# Fitting a minibinder to a cyclase family protein

The binding site on this cyclase family protein from Bacillota poses a mixed chemical problem. Histidines and acidic side chains lie close to aromatic and aliphatic ones, many of them on loops. A binder has to cover the oily surfaces while offering partners to the polar groups it takes out of water.

Our starting point is a three-helix minibinder of 72 residues. All structures and changes in binding here come from computation, not measurement.

Target sequence: MLIDLTLKMSKSDFITDDPSRKLGHFGTHCDVMNKEFLLENIKRVGKIIDISNIKDREVNITDINIEIEKNDFVIFKTDHLKINGYGAKEYQIKSAELSDSVIDFLIKKKVSLIGVDAPGLQKASKHGEVDQLCADHNIFVIENLCNIDTLYEKVKNNSFTVYCFPLNLLDSTGLSCRVIAEF

Starting binder: MSNWLKQAVKDYILKSPEVGNREGVLEVLRYYKDKHPDFFKELREDIEEFVEEVGQEKLTKFMDSIFEELDS

Backbone model:
Amino acid sequence: MLIDLTLKMSKSDFITDDPSRKLGHFGTHCDVMNKEFLLENIKRVGKIIDISNIKDREVNITDINIEIEKNDFVIFKTDHLKINGYGAKEYQIKSAELSDSVIDFLIKKKVSLIGVDAPGLQKASKHGEVDQLCADHNIFVIENLCNIDTLYEKVKNNSFTVYCFPLNLLDSTGLSCRVIAEF
Amino acid sequence: MSNWLKQAVKDYILKSPEVGNREGVLEVLRYYKDKHPDFFKELREDIEEFVEEVGQEKLTKFMDSIFEELDS
């Protein structure tokens, strides 16, 4: 079974001939910062963690109830995109609020990709710094994932396969990508 | 005008100070200023509100410098 985790965008969401394609931060995308996407990241074992019920606090290591392994594509399910909608003001400042200890844990585990159905891993004031920290360890953040609630209902705590196909653009901090889960 | 495009630009500017991408941001904003001036007015107001809401000094200084150049 395949589930498309990619935000569907319409023609009306773009201005013709605009440089936003060069931005690479449209919809579902990979934050490579000043690095290059590693080809081996195209196909990974996926893990999904439901954090949608965590309110008024950061996500801690104790909230990770499944085994995380080297080279995993780890997805944190927030439901922010589903509830607020891409482009809404409420969505634009909402992030997964992963604690620094969770970020350090994922770096220590040497995961390959970290995905969210939100604009980022941490609050907007920390957003650029955490993406760069991850990229410095060859860990790239995939933002604005879709259909994560549907995926979670199908797989729960079981692992699955995730495909991530970014555009092969030089000189971009972000790469628009197609993301697909297989189970 | 599309709120999706505004979000993409704001996401881009959040990442740009960390990599020193001043010229990239300037190119994007100059394009909108020149080719889509009504949208640029909306975009600029939205960016300025967003930068203030984020409240991060590095981002604020980065964007102030860019808007100063665009206004010159």
């Amino acid at each position: 079974m395949l589930i498309d985790l990619t935000l569907k965008m319409s023609k009306s969401d773009f201005i013709t001939d605009d440089p936003s394609r060069k931005l690479g931060h449209f919809g579902t995308h990979c934050d490579v910062m000043n690095k290059e996407f590693l080809l081996e990241n195209i196909k990974r074992v996926g893990k999904i963690i439901d954090i949608s019920n965590i309110k008024d606090r950061e996500v801690n290591i104790t909230d990770i109830n499944i085994e995380i392994e080297k080279n995993d594509f780890v997805i944190f399910k927030t439901d922010h995109l589903k509830i607020n909608g891409y482009g809404a003001k409420e969505y634009q400042i909402k992030s997964a609020e992963l604690s620094d200890s969770v970020i350090d844990f994922l770096i220590k585990k040497k995961v390959s990709l970290i995905g969210v159905d939100a604009p980022g891993l941490q609050k907007a004031s920390k957003h650029g710094e955490v993406d760069q920290l991850c990229a410095d360890h060859n860990i790239f953040v995939i933002e604005n994932l879709c259909n994560i609630d549907t995926l979670y209902e199908k797989v729960k705590n079981n692992s699955f396969t995730v495909y991530c196909f970014p555009l092969n653009l030089l000189d971009s901090t972000g790469l628009s990508c197609r993301v697909i889960a297989e189970f | 005008m599309s709120n999706w495009l505004k979000q993409a630009v704001k996401d881009y500017i959040l990442k740009s100070p960390e990599v020193g991408n001043r010229e990239g941001v300037l190119e994007v904003l100059r394009y909108y200023k020149d080719k889509h001036p009504d949208f640029f007015k909306e975009l600029r107001e939205d960016i300025e509100e967003f930068v203030e809401e984020v409240g991060q000094e590095k981002l604020t200084k980065f964007m102030d410098s860019i808007f100063e150049e665009l206004d010159s």

Each design makes one edit to the best binder so far, called the working design.

## 1. Y31H

Binder Y31, on helix 2, rests against target D17, D18 and P19 and hydrogen bonds to the aspartates' backbone. Does Y31H reduce affinity for the target?

Prediction: Yes, affinity seems to fall sharply.

The variant cannot be placed reliably on the target, so its contacts are unknown. Perhaps the smaller, more polar ring covers this patch poorly. Y31 stays.

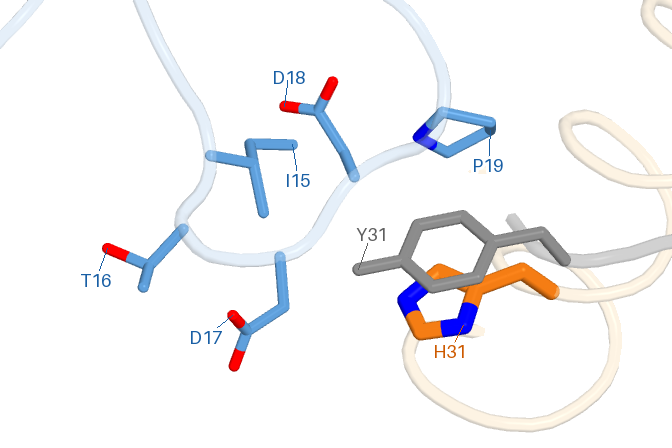
Y31H overlaid on the earlier design's pose, with the old side chain gray, the new one orange, and target I15, T16, D17, D18 and P19 blue. These views use one predicted model apiece and draw its polar contacts as dashes; the description keeps to bonds found in a majority of the models.

## 2. L14Q

On helix 1, binder L14 leans on target H127. Does L14Q raise, lower or preserve binding?

Prediction: It roughly preserves it.

Glutamine keeps that contact and hydrogen bonds to target Q92, H127 and the A124 backbone. The new bonds may only repay the cost of taking an amide out of water. The edit is not kept.

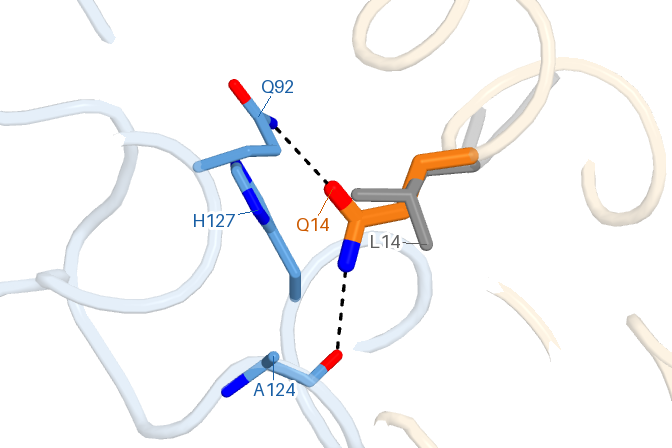
L14Q beside target Q92, A124 and H127.

## 3. Y31I

Y31I puts a branched aliphatic side chain where the binder's tyrosine meets target D17, D18 and P19. What happens to binding?

Prediction: It probably deteriorates a great deal.

Again, no trustworthy bound structure emerges. Isoleucine has neither a flat ring nor a hydroxyl, which suggests that oiliness alone is not enough here. The working design keeps tyrosine.

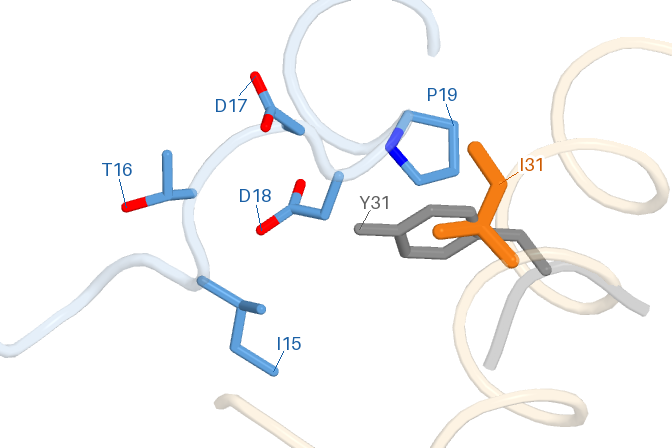
Y31I overlaid on the earlier design's pose, near target I15, T16, D17, D18 and P19.

## 4. F50Y

Binder F50, on helix 3, only grazes target Q92 and I93. Does F50Y leave binding unchanged?

Prediction: Yes, essentially unchanged.

Tyrosine settles against target Q92, but its hydroxyl makes no hydrogen bond across the interface, which may be why it adds so little. F50 remains.

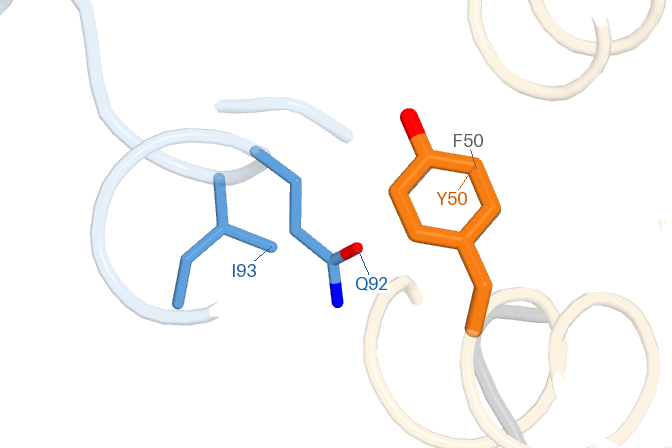
F50Y with target Q92 and I93.

## 5. Q7V

Binder Q7, on helix 1, touches target Y86, G87, Y91 and Q92 and hydrogen bonds to the glycine's backbone. Is the Q7V variant expected to bind more strongly?

Prediction: Yes, it appears to bind more strongly.

Valine sits against target Y86 and Q92, and its backbone hydrogen bonds to the latter. Elsewhere, binder D11 gains a hydrogen bond to target H25, while binder S2 and W4 lose theirs to the target backbone. A compact nonpolar group plausibly suits this tyrosine-lined spot better than a flexible amide. Q7V joins the working design.

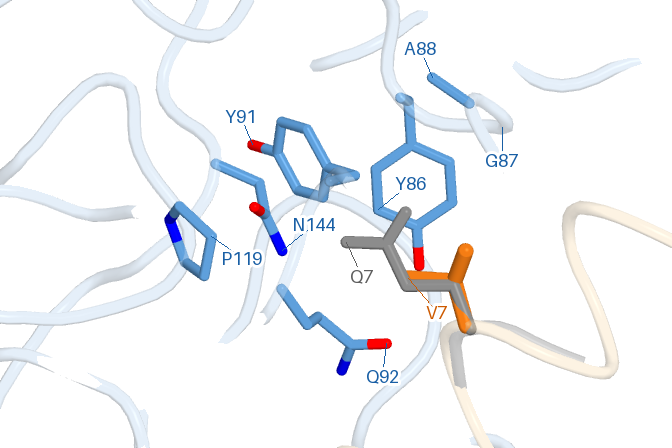
Q7V among target Y86, G87, Y91 and Q92.

## 6. K15R

Binder K15, on helix 1, forms salt bridges with target D31, D131 and E143. It also touches target H25 and M33 and hydrogen bonds to target H127. What does K15R do to affinity?

Prediction: It reduces it.

Arginine keeps the salt bridges and adds a hydrogen bond to the backbone of target P119, but binder V7 loses contact with target Q92. The broad guanidinium group may fit this acidic pocket less neatly than lysine's small tip. K15 stays.

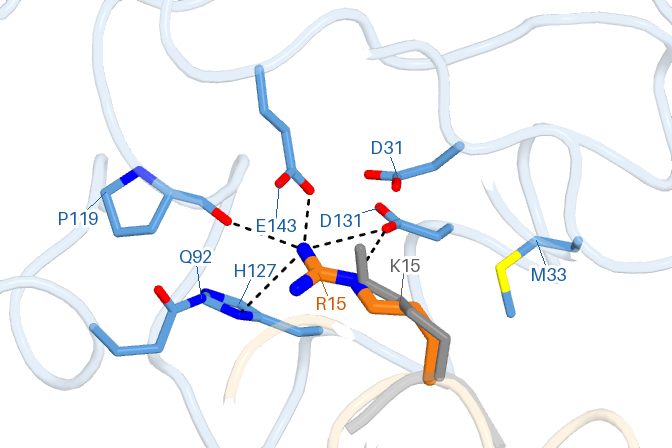
K15R with target D31, M33, P119, H127, D131 and E143.

## 7. A8Y

The methyl group of binder A8, on helix 1, meets target F26. Does A8Y reduce affinity?

Prediction: Yes, affinity seems to decrease.

Tyrosine reaches target S20, L23 and H25 as well as F26. However, binder L5 parts from target F26, and binder V7 from target Q92. The large ring probably gains its contacts by displacing its neighbours, and the edit is dropped.

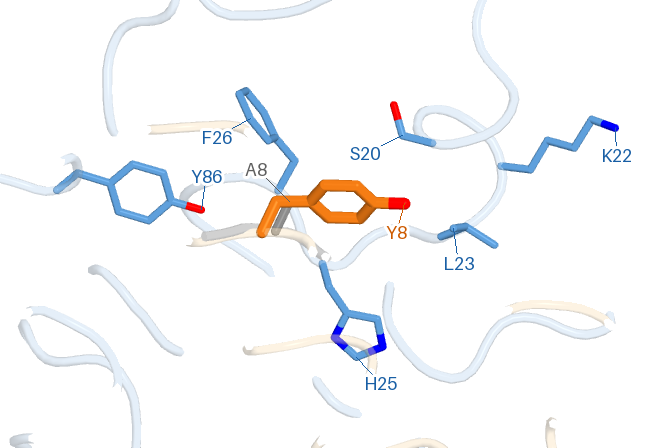
A8Y near target S20, L23, H25 and F26.

## 8. D11E

Binder D11, on helix 1, hydrogen bonds to target H25 and H29, close to the like charges of target D31 and E143. Does D11E raise, lower or preserve binding?

Prediction: It lowers it substantially.

Glutamate still touches target H25 and remains near target E143, but the hydrogen bonds to the histidines are gone. The extra methylene likely moves the carboxylate out of position, leaving repulsion with little to offset it. D11 is retained.

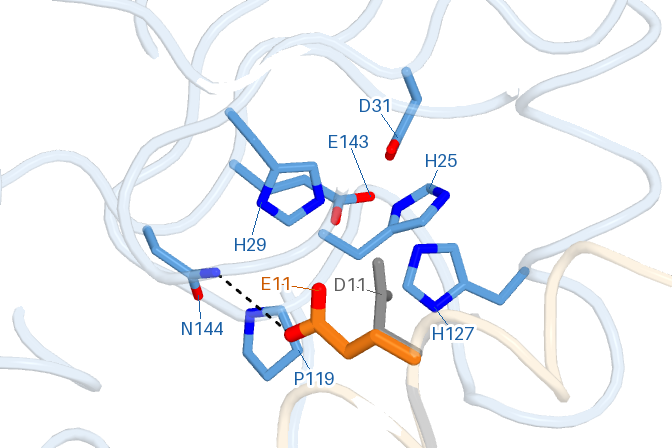
D11E with target H25, H29, D31 and E143.

## 9. Y12E

In the working design, Y12 on helix 1 lies against target K22 and H25. What happens to binding when the binder carries Y12E?

Prediction: It probably weakens.

Glutamate touches target L23 instead and forms no salt bridge with the nearby lysine. This surface seems better served by a broad ring than by a negative charge, so Y12 stays.

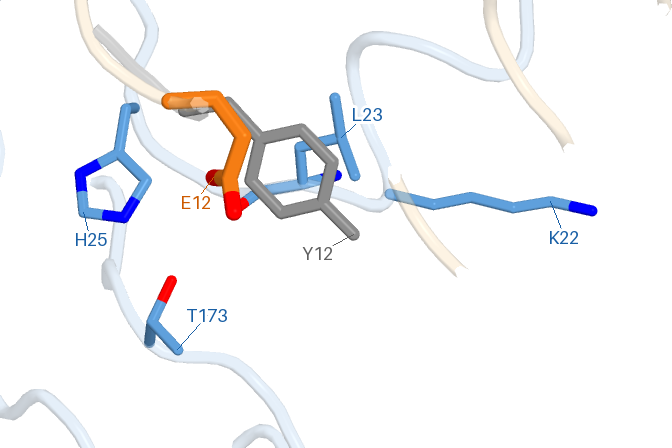
Y12E beside target K22, L23, H25 and T173.

## 10. A8L

A8L replaces the binder's small contact with target F26 with a larger aliphatic group. Does it leave binding unchanged?

Prediction: No, binding goes down.

Leucine touches target L23, H25 and F26, but binder L5 again loses target F26, and binder Y31 loses its hydrogen bonds to the target backbone. Together with A8Y, this points to limited room. Alanine remains.

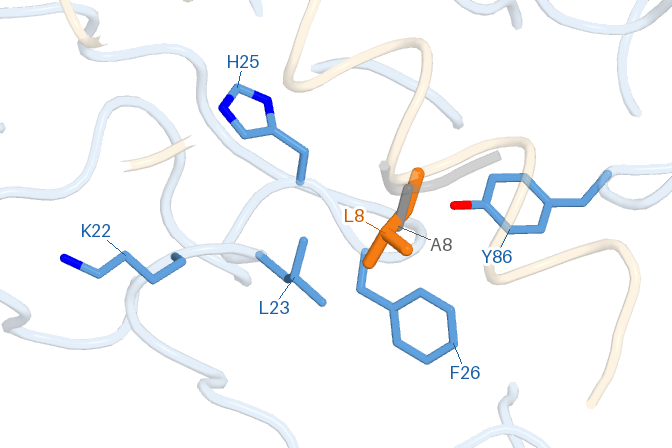
A8L near target L23, H25 and F26.

## 11. E18V

Binder E18, late in helix 1, contacts target M33, G128, Q132 and the similarly charged E129. Is the E18V variant expected to bind more strongly?

Prediction: No, it appears comparable.

Valine removes the repulsion and still touches target G128, E129 and Q132, though no longer M33. The gain and loss may cancel, or water may already screen the charges. The edit is set aside.

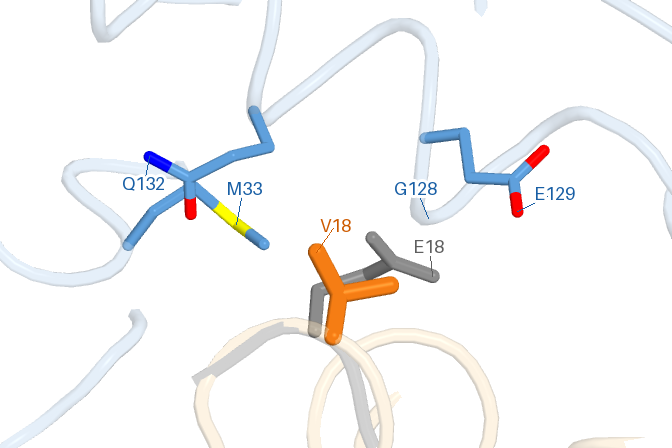
E18V with target M33, G128, E129 and Q132.

## 12. V19S

Next along helix 1, binder V19 nestles against target M33, N34 and T173. What does V19S do to affinity?

Prediction: It reduces it.

Serine reaches only target M33. Being smaller and polar, it probably leaves bare some surface that valine's methyl groups cover. V19 stays.

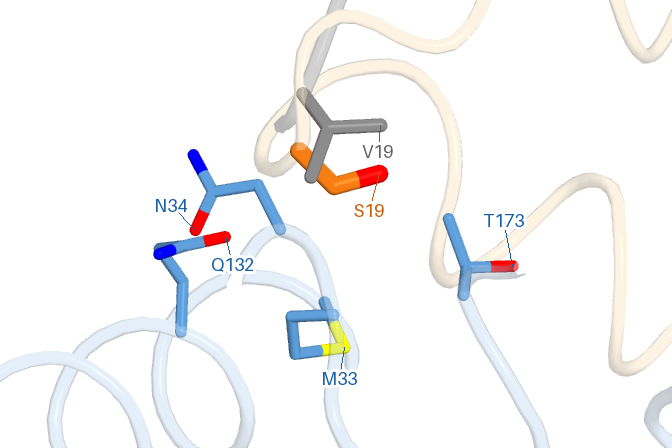
V19S among target M33, N34, Q132 and T173.

## 13. L14Q with V7 in place

Binder L14 still rests on target H127, but the working design now carries Q7V. Does L14Q reduce affinity in this setting?

Prediction: No, affinity seems to increase.

As in design 2, glutamine hydrogen bonds to target Q92, H127 and the A124 backbone. This time binder D11 also bonds to target Q92, which binder V7 releases, and binder K10 bonds to the backbone of target K89.

Glutamine's own contacts do not explain the different outcome. Possibly the smaller residue at binder position 7 lets the polar groups around target Q92 arrange more favorably. L14Q joins the working design.

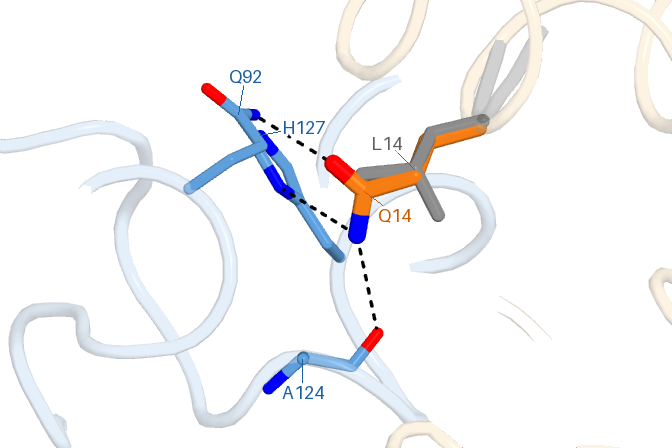
L14Q with target Q92, A124 and H127.

## 14. Y31H with V7 and Q14 in place

Binder Y31 now covers target D17, D18 and P19 without hydrogen bonding to them. Does Y31H raise, lower or preserve binding here?

Prediction: It lowers it.

Histidine hydrogen bonds to the side chain and backbone of target D17 and touches target P19, but loses target D18. This suggests that tyrosine's coverage matters more than hydrogen bonding at this position. Y31 is kept.

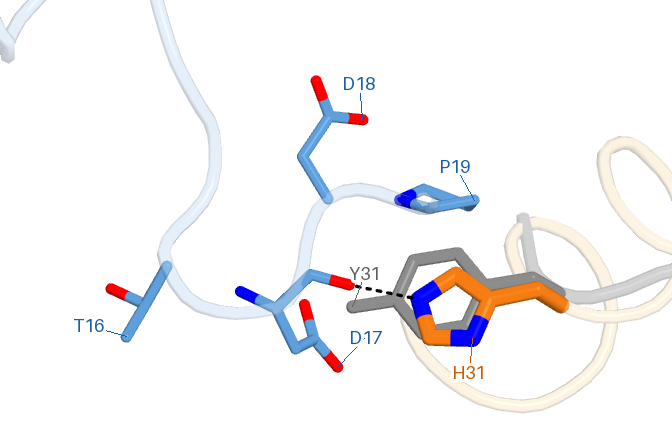
Y31H beside target T16, D17, D18 and P19.

## 15. Y32L

Binder Y32, also on helix 2, leans against target D18. What happens to binding with Y32L?

Prediction: It probably deteriorates.

Leucine loses that contact and merely brushes target I15. Farther away, the salt bridge between binder D46 and target K89 disappears. Leucine likely lacks the ring's reach, and the edit is not kept.

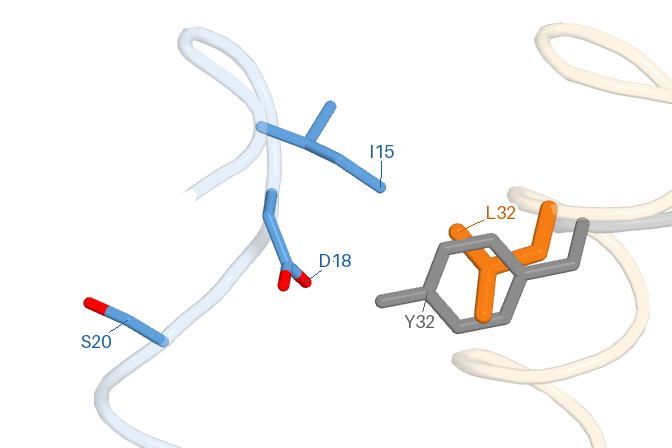
Y32L near target I15, D18 and S20.

## What this target wants from a binder

The best design carries Q7V and L14Q, and its predicted binding is far better than that of the starting binder.

Final binder: MSNWLKVAVKDYIQKSPEVGNREGVLEVLRYYKDKHPDFFKELREDIEEFVEEVGQEKLTKFMDSIFEELDS

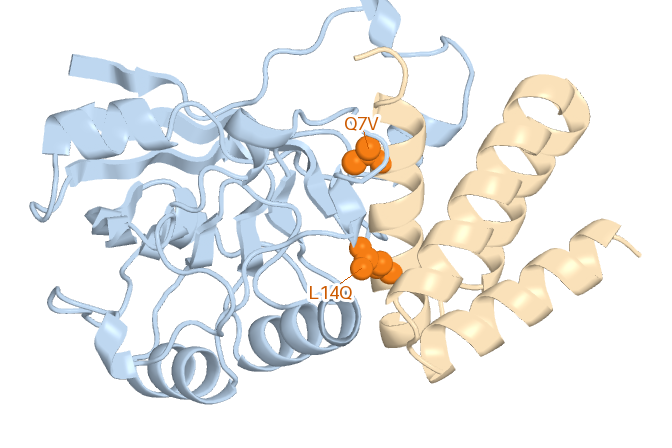
The whole final complex, with the target pale blue, the binder pale orange, and the changed side chains V7 and Q14 as orange spheres.

The predictions favor an interface carried by binder helix 1, with closely fitted polar groups at its centre. Aspartate at position 11 meets target H25 and H29, and lysine at 15 pairs with target D31, D131 and E143. Glutamine at 14 links target Q92, A124 and H127, though its benefit appears only with valine at 7.

Around that centre, they favor compact nonpolar side chains: valine at 7 against target Y86, alanine at 8 against target F26, and valine at 19 by target M33. Tyrosines at binder positions 12, 31 and 32 cover the target stretch from D17 to H25 and outperform every replacement tried. Binder positions 18 and 50 each tolerate the one edit tested.

The predictions argue against adding bulk at binder position 8, lengthening the charged side chains at 11 and 15, putting a small polar residue at 19, or giving up those tyrosines. Keeping a charge or adding a contact does not ensure better modelled binding, so judge each edit by what happens to its neighbours too.